The binder covers a patch of helix and loop, part acidic and part hydrophobic, on a plant bHLH transcription factor ACT-like domain-containing protein from commelinids. The sequence shown may be just one domain of it. All structures and binding effects here are predicted by computation, and none is measured.

Target: MSIIADASTYIKDLKQKIARLNQEIASAEDADNSPLVSVEALETGFLINVFVDNSSPGLLASILEAFDHLGLTVLEARASCTGTFRLEAVGGEADDEGLINAYAVEQAVLQAIRNYP

Starting antibody Fv: VH: DVQLQESGPSLVKPSQTLSLTCSVTGDSVTRGQWSWIRKFPGNRLEYMGYVTRLGRTGYNPSLKSRISITRDTSKNQYYLDLNSVTTEDTATYYCANLFKAYWGQGTLVTVSA VL: DIVLTQSPATLSVTPGNSVSLSCRASQSISDSLHWYQQKSHESPRLLIKAASTLMSGIPSRFSGSGSGTDFTLSINSVETEDFGMYFCQQNVGLLATFGGGTKLEIK

Computed backbone of the complex, before any changes:
């Protein structure tokens, strides 16, 4: 019972954050801003959103390699690769005492996108 | 808590392969990214390369194809191999996790005839 | 690669005086710059992470500032135990890099 309530609250919080980020992505699409990477620090990890105008085979794998580089465990992920590329992911194992922050995650993902031909 | 300990020879002859072991206790080499760094005489630090949780590696271009970093998860160790050494490879070698600021004590390796 | 340039290479100071050490990055790294101290025959010790966050157990006379490309480590009222090497370091690029170091020595 409490486990179900805790999960419901967490899902609601994530849905609200995802909705906000989707609105930001929609605004970037109207302004032709691509690629777009948004990273938000969570209590124990990161919420990562990626949008790229043209989906390419292997782009998702390249981004997952960037997560491995940072030592992030993917807890949840949703990807769409039809026409445009969208990724919504939650990466765990962020440590408050560690040296990885949202900027470093953003840069690693951007680099993975740029270095993928 | 977490300890990193370098081991290996302190003297290597030119043209040979320098091989070092990092033994990790208190954490797992399968968690995060693990690196080798060296300090030259004159106190300059050089980042050499890393191995990740999934076994991926990345190396400093200045070491070209001379460097190899591997791991053995059953022993909780990771390794440095540096081929074709010269006297310019004389340095103190550290294993480290730079995302958690873990460092070994360092081991001096001298390359001389 | 992200190049970190430290200055000065050597800084001579009388204990009790204050000093500032500089680190400049070749491109913006936001606040993702870390400061290490290394004394003779010791491993590097993390003093400050993320430009300005003082690590637990580090004396409050140490402080860091800066963002983007220009960063400063300040030591207020240097003590004899502070002499040694100081390095800046970044983890933003694919490979980590270190600055060339500043040697803090007694005047």

Numbering runs sequentially along each chain. Binder residues are marked heavy-chain or light-chain, and unmarked residues belong to the target. At the start, heavy-chain CDR-H2 faces helix residues E65, D68 and H69, heavy-chain CDR-H3 reaches L70, L99 and I100, and light-chain CDR-L1 meets N101 and Y103. Each candidate is built from and compared with the current lead, initially the starting Fv.

Problem: What happens with heavy-chain R56T and light-chain H34G?

Solution: Computed binding goes down sharply. The heavy-chain arginine in CDR-H2 forms a salt bridge with E65, and the light-chain histidine in CDR-L1 rests against L99. With both shortened, no reliable binding pose emerges, and the blame cannot be divided. The starting Fv stays.

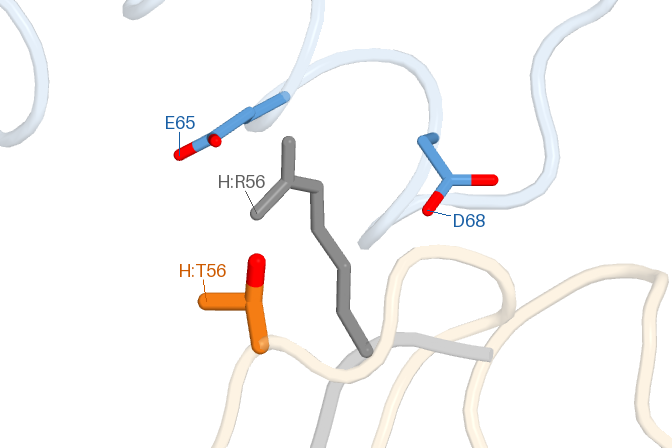
Heavy-chain R56T is shown near E65 and D68, with the old side chain gray, the new one orange and target residues blue. Here and below, any dashes link polar atoms that lie close in one sampled model; the text follows the consensus of the predictions, so the two can differ.

Problem: How does light-chain D31N/S32T compare?

Solution: Computed binding holds about level, so the pair is set aside. Both original CDR-L1 residues hydrogen-bond to N101. Their replacements only graze it, with the threonine also brushing Y103, while light-chain K49 gains contact with L99. These hydrogen bonds seem dispensable when the replacements are similar in size.

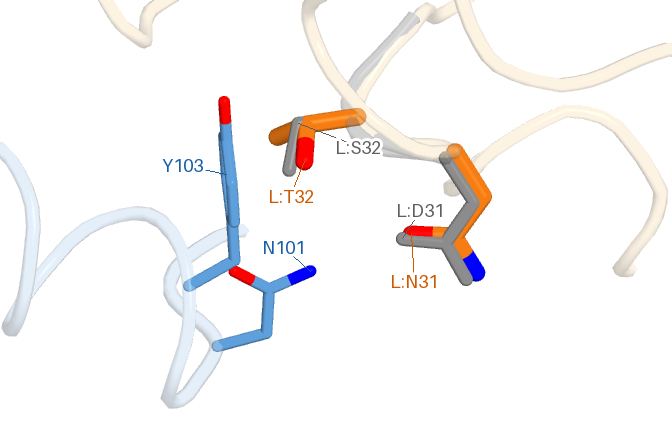
Light-chain D31N/S32T is shown with N101 and Y103.

Problem: What does heavy-chain F99W/A101E do in CDR-H3?

Solution: It sends computed binding far down and is discarded. Heavy-chain F99 lies against L70 and I100, its backbone hydrogen-bonded to that of L99, which heavy-chain A101 just reaches. The candidate has no dependable pose. Tryptophan may be too large, or glutamate may be unwelcome beside an acidic loop.

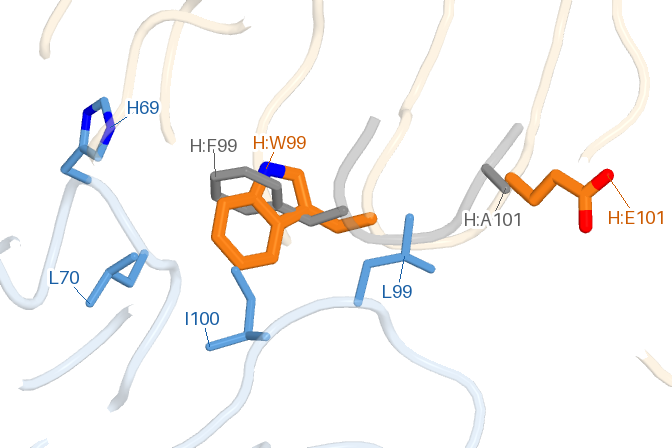
Heavy-chain F99W/A101E is laid onto the earlier design's pose, with H69, L70, L99 and I100.

Problem: What follows from light-chain S30E alone?

Solution: Computed binding goes up, and this candidate becomes the current lead. Like the serine, the CDR-L1 glutamate leans on Y103, and its longer side chain may cover more of the ring. Light-chain N91 gains a hydrogen bond to the L99 backbone, while light-chain K49 loses one to the G98 backbone, so a small resettling may contribute.

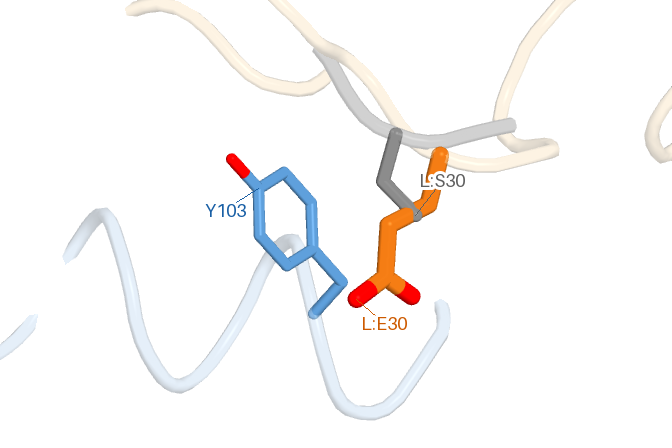
Light-chain S30E is shown beside Y103.

Problem: How does heavy-chain F99Y fare with light-chain G93L?

Solution: Computed binding goes down steeply, and neither change is kept. The heavy-chain phenylalanine sits against L70 and I100, and the CDR-L3 glycine lightly touches H69. No convincing pose is found afterward. An added hydroxyl or a leucine in place of glycine could each crowd the interface.

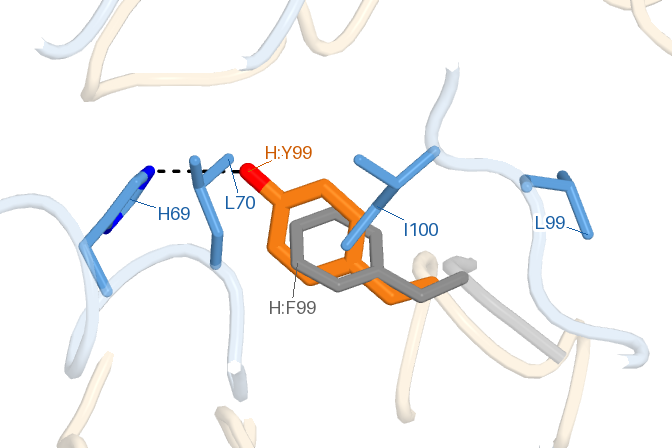
Heavy-chain F99Y is shown among H69, L70, L99 and I100.

Problem: What about heavy-chain F99H with light-chain L94Y?

Solution: Up goes computed binding, and both changes enter the current lead. The histidine keeps the I100 contact and trades packing against L70 for a hydrogen bond to its backbone. In CDR-L3, the leucine offers a backbone hydrogen bond to H69, whereas the tyrosine spreads across A66, H69, L70 and A108. Heavy-chain T52 and R56 also gain contact with H69, though some nearby contacts lapse. A compact polar ring and a broad aromatic one plausibly suit these spots, but their shares are unknown.

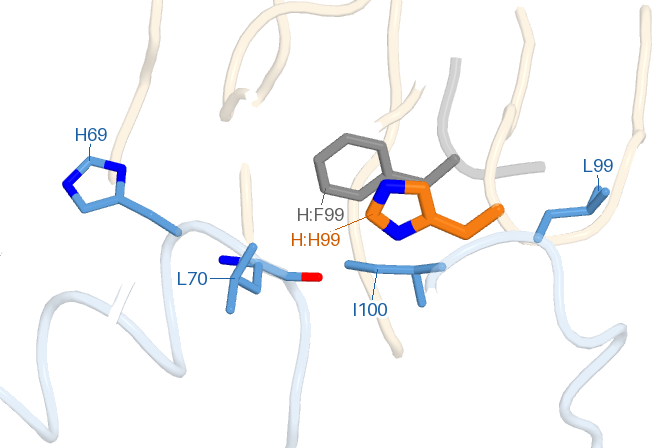
Heavy-chain F99H is shown with H69, L70, L99 and I100.

Problem: Where does heavy-chain R31Y with light-chain V92F take the design?

Solution: Computed binding goes down, so the current lead stands. In CDR-H1, a salt bridge to E93 becomes an uncharged contact. The CDR-L3 phenylalanine adds A104 to the valine's contacts with Y103 and Q107, but heavy-chain H99 loses I100. Lost charge pairing or added bulk could be responsible.

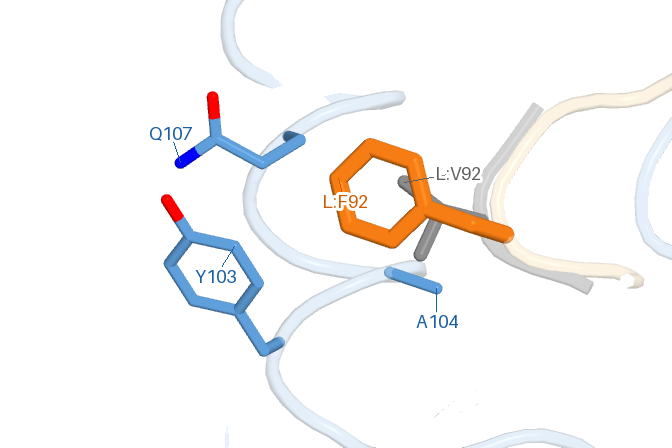
Light-chain V92F is shown against Y103, A104 and Q107.

Problem: What is the effect of heavy-chain L54F with light-chain D31Q?

Solution: The pair takes computed binding down and is dropped. The CDR-H2 phenylalanine touches D68 as the leucine does. The glutamine gives up the aspartate's hydrogen bond to N101 and finds no lasting partner, although light-chain S32 picks up a bond to N101.

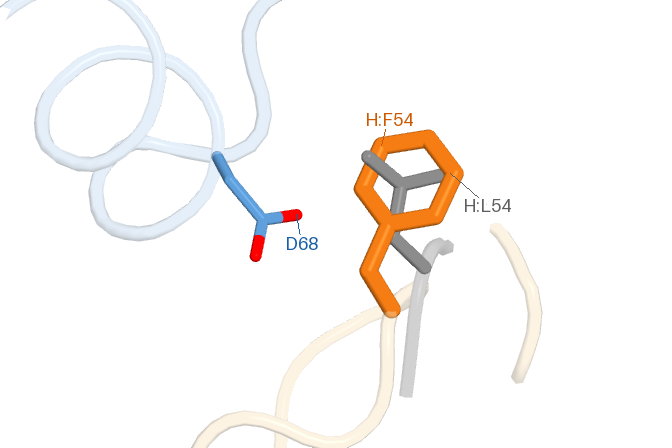
Heavy-chain L54F is shown next to D68.

Problem: What comes of heavy-chain R56E/L98S?

Solution: Computed binding goes down, and the candidate is passed over. In the current lead, the arginine forms salt bridges with E65 and D68 and touches H69. Glutamate instead puts negative charge near E65, a likely source of repulsion. Heavy-chain position 98 in CDR-H3 only skims L99 either way, but light-chain H34 loses a hydrogen bond to the L99 backbone.

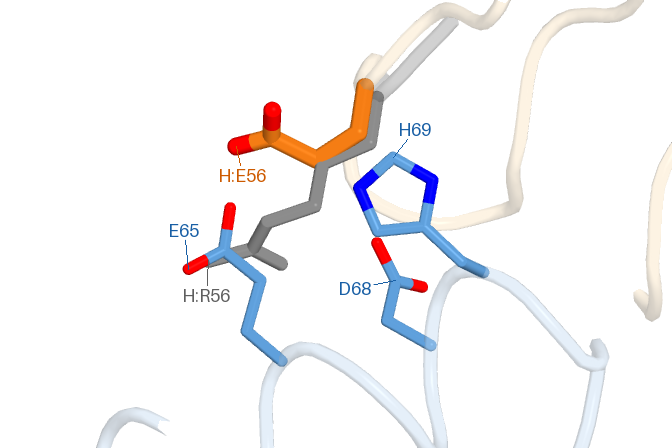
Heavy-chain R56E is shown facing E65, D68 and H69.

Problem: How does heavy-chain L98F perform with light-chain Y94F?

Solution: This pair moves computed binding down and is not adopted. Heavy-chain position 98 still scarcely meets L99, and the light-chain phenylalanine covers A66, H69, L70 and A108 just as tyrosine does. These contacts do not explain the decline.

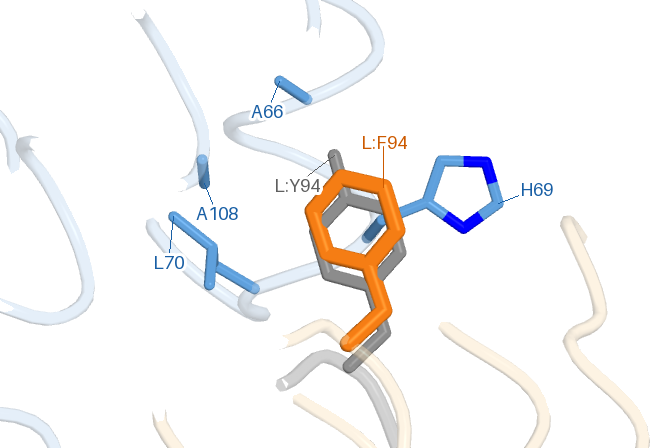
Light-chain Y94F is shown with A66, H69, L70 and A108.

Problem: What does heavy-chain L54F do by itself?

Solution: Computed binding is essentially unchanged, and the leucine stays. Either side chain rests on D68. This points to light-chain D31Q as the likely liability in the earlier pairing, perhaps because glutamine is too long for its place beside N101.

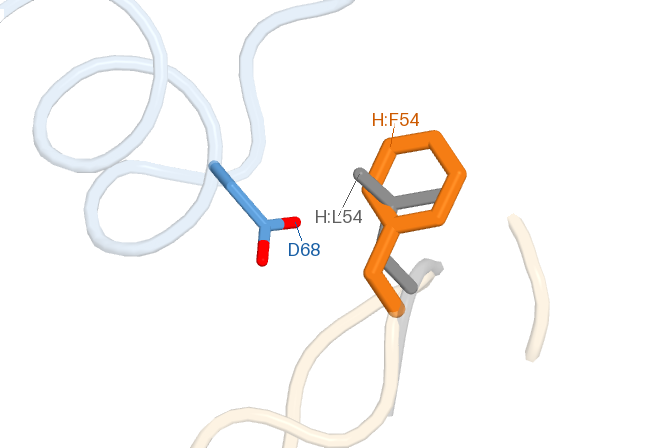
Heavy-chain L54F is shown at D68.

Problem: What happens on making light-chain N91D in CDR-L3?

Solution: Computed binding goes down, so asparagine is retained. Its amide hydrogen-bonds to the L99 backbone, while aspartate makes only glancing contact with L99, I100 and A104. Light-chain H34 loses its bond to that backbone too. The site probably needs a neutral hydrogen-bond donor, which a carboxylate is not.

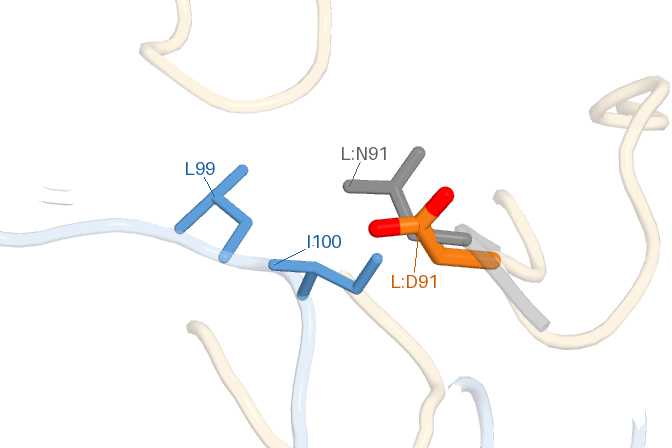
Light-chain N91D is shown near L99 and I100.

Problem: How does heavy-chain Y50H with light-chain Y94T turn out?

Solution: Computed binding goes down, leaving the current lead in place. The CDR-H2 histidine preserves the hydrogen bond to H69. Threonine, however, abandons A66, H69, L70 and A108 and merely brushes Q111. Uncovering that patch is the likelier cost, though neither change is tested alone.

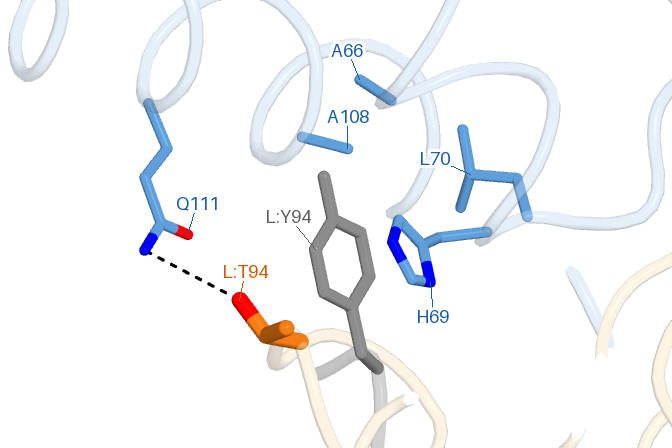
Light-chain Y94T is shown with A66, H69, L70, A108 and Q111.

Problem: What results from heavy-chain A101V with light-chain S32G?

Solution: Computed binding goes up, making this the current lead. Where alanine hardly reaches L99, valine nestles against both L99 and E97. Light-chain position 32 remains at the fringe of N101. Heavy-chain K100 gains a salt bridge to E93, the light-chain I29 backbone bonds to N101, and light-chain N91 meets I100. Valine may fill a gap while glycine lets CDR-L1 settle, but the credit belongs to the pair.

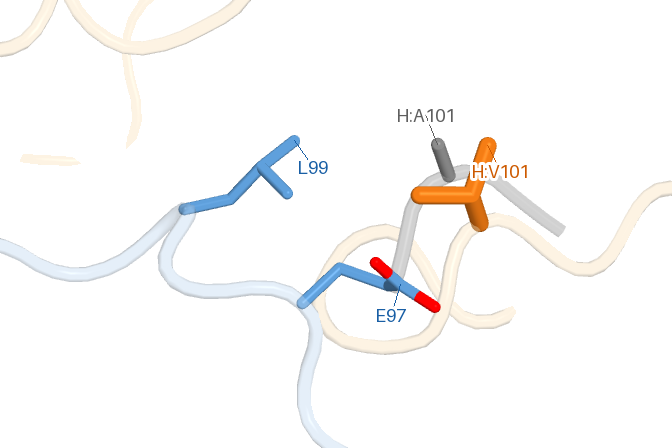
Heavy-chain A101V is shown against E97 and L99.

Problem: What does light-chain I29F/D31Y do in CDR-L1?

Solution: Computed binding goes a long way down, and the pair is rejected. Both positions lose their hydrogen bonds to N101. The tyrosine meets Y103 instead, and the phenylalanine has no stable target contact. The pose shifts, and heavy-chain Y50 loses its hydrogen bond to H69, suggesting that the added bulk disturbs the wider fit.

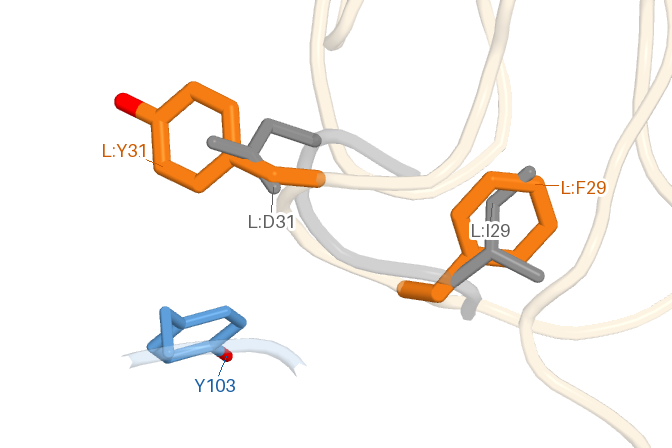
Light-chain I29F/D31Y is shown with Y103, the old binder laid onto the new pose.

Problem: How does heavy-chain R56S compare?

Solution: Computed binding stays about where it is, and arginine remains. Serine surrenders the salt bridges to E65 and D68 but hydrogen-bonds to D68 and still touches H69. Positive charge thus appears optional here. That casts suspicion on light-chain H34G in the first candidate, although that design had threonine here and a different background.

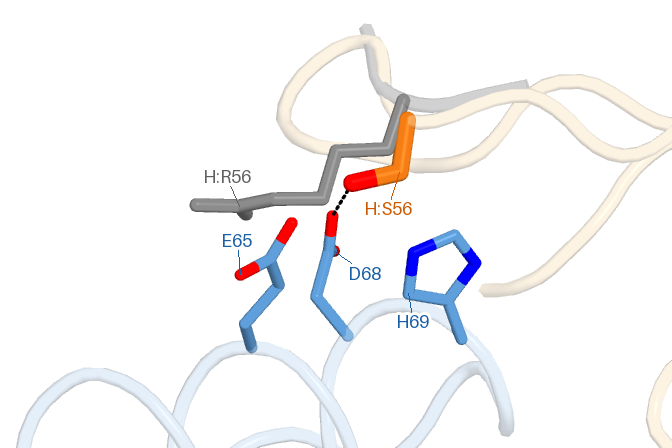
Heavy-chain R56S is shown with E65, D68 and H69.

Problem: What is the outcome of heavy-chain T52N in CDR-H2?

Solution: Computed binding goes down heavily, so threonine is kept. Asparagine retains the hydrogen bond to D68 but loses the close packing with D68 and H69, and heavy-chain R56 lets go of both. Heavy-chain R53 gains a salt bridge to D68, evidently too little to compensate. Threonine's compact, branched shape seems to matter beyond its hydrogen bond.

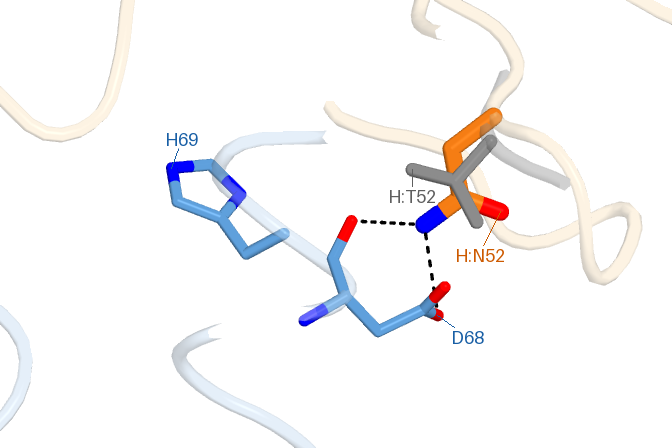
Heavy-chain T52N is shown beside D68 and H69.

The best design overall carries heavy-chain F99H/A101V and light-chain S30E/S32G/L94Y. Its computed binding is far above that of the starting Fv, and its interface is predicted with confidence.

Final Fv: VH: DVQLQESGPSLVKPSQTLSLTCSVTGDSVTRGQWSWIRKFPGNRLEYMGYVTRLGRTGYNPSLKSRISITRDTSKNQYYLDLNSVTTEDTATYYCANLHKVYWGQGTLVTVSA VL: DIVLTQSPATLSVTPGNSVSLSCRASQSIEDGLHWYQQKSHESPRLLIKAASTLMSGIPSRFSGSGSGTDFTLSINSVETEDFGMYFCQQNVGYLATFGGGTKLEIK

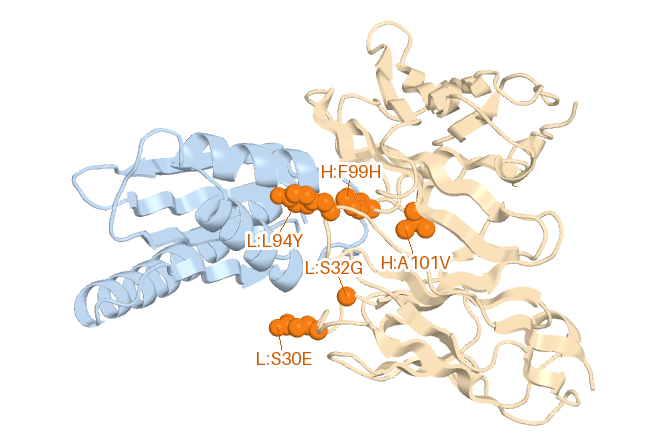
The final complex is shown with the target pale blue, the binder pale orange and the side chains that differ from the start as orange spheres.

Along the helix bearing D68 and H69, the predictions favor a compact threonine at heavy-chain 52, with a hydrogen-bonding ring at heavy-chain 50 and a tyrosine at light-chain 94 covering A66, H69, L70 and A108. Heavy-chain 54 accepts leucine or phenylalanine, and heavy-chain 56 accepts arginine or serine.

Around L99 and I100, they favor histidine at heavy-chain 99, valine at heavy-chain 101, and neutral hydrogen-bonding side chains at light-chain 34 and 91 for the L99 backbone. In the final model, heavy-chain K100 pairs with E93 and D96. Near N101 and Y103, the favored pattern is glutamate at light-chain 30 with small residues at light-chain 31 and 32.

The clearest things to avoid are asparagine at heavy-chain 52 and aspartate at light-chain 91. On weaker evidence from paired changes, the predictions also disfavor acidic residues facing E65 or the acidic loop, rings larger than phenylalanine at heavy-chain 99, a small residue at light-chain 94, and extra bulk beside N101.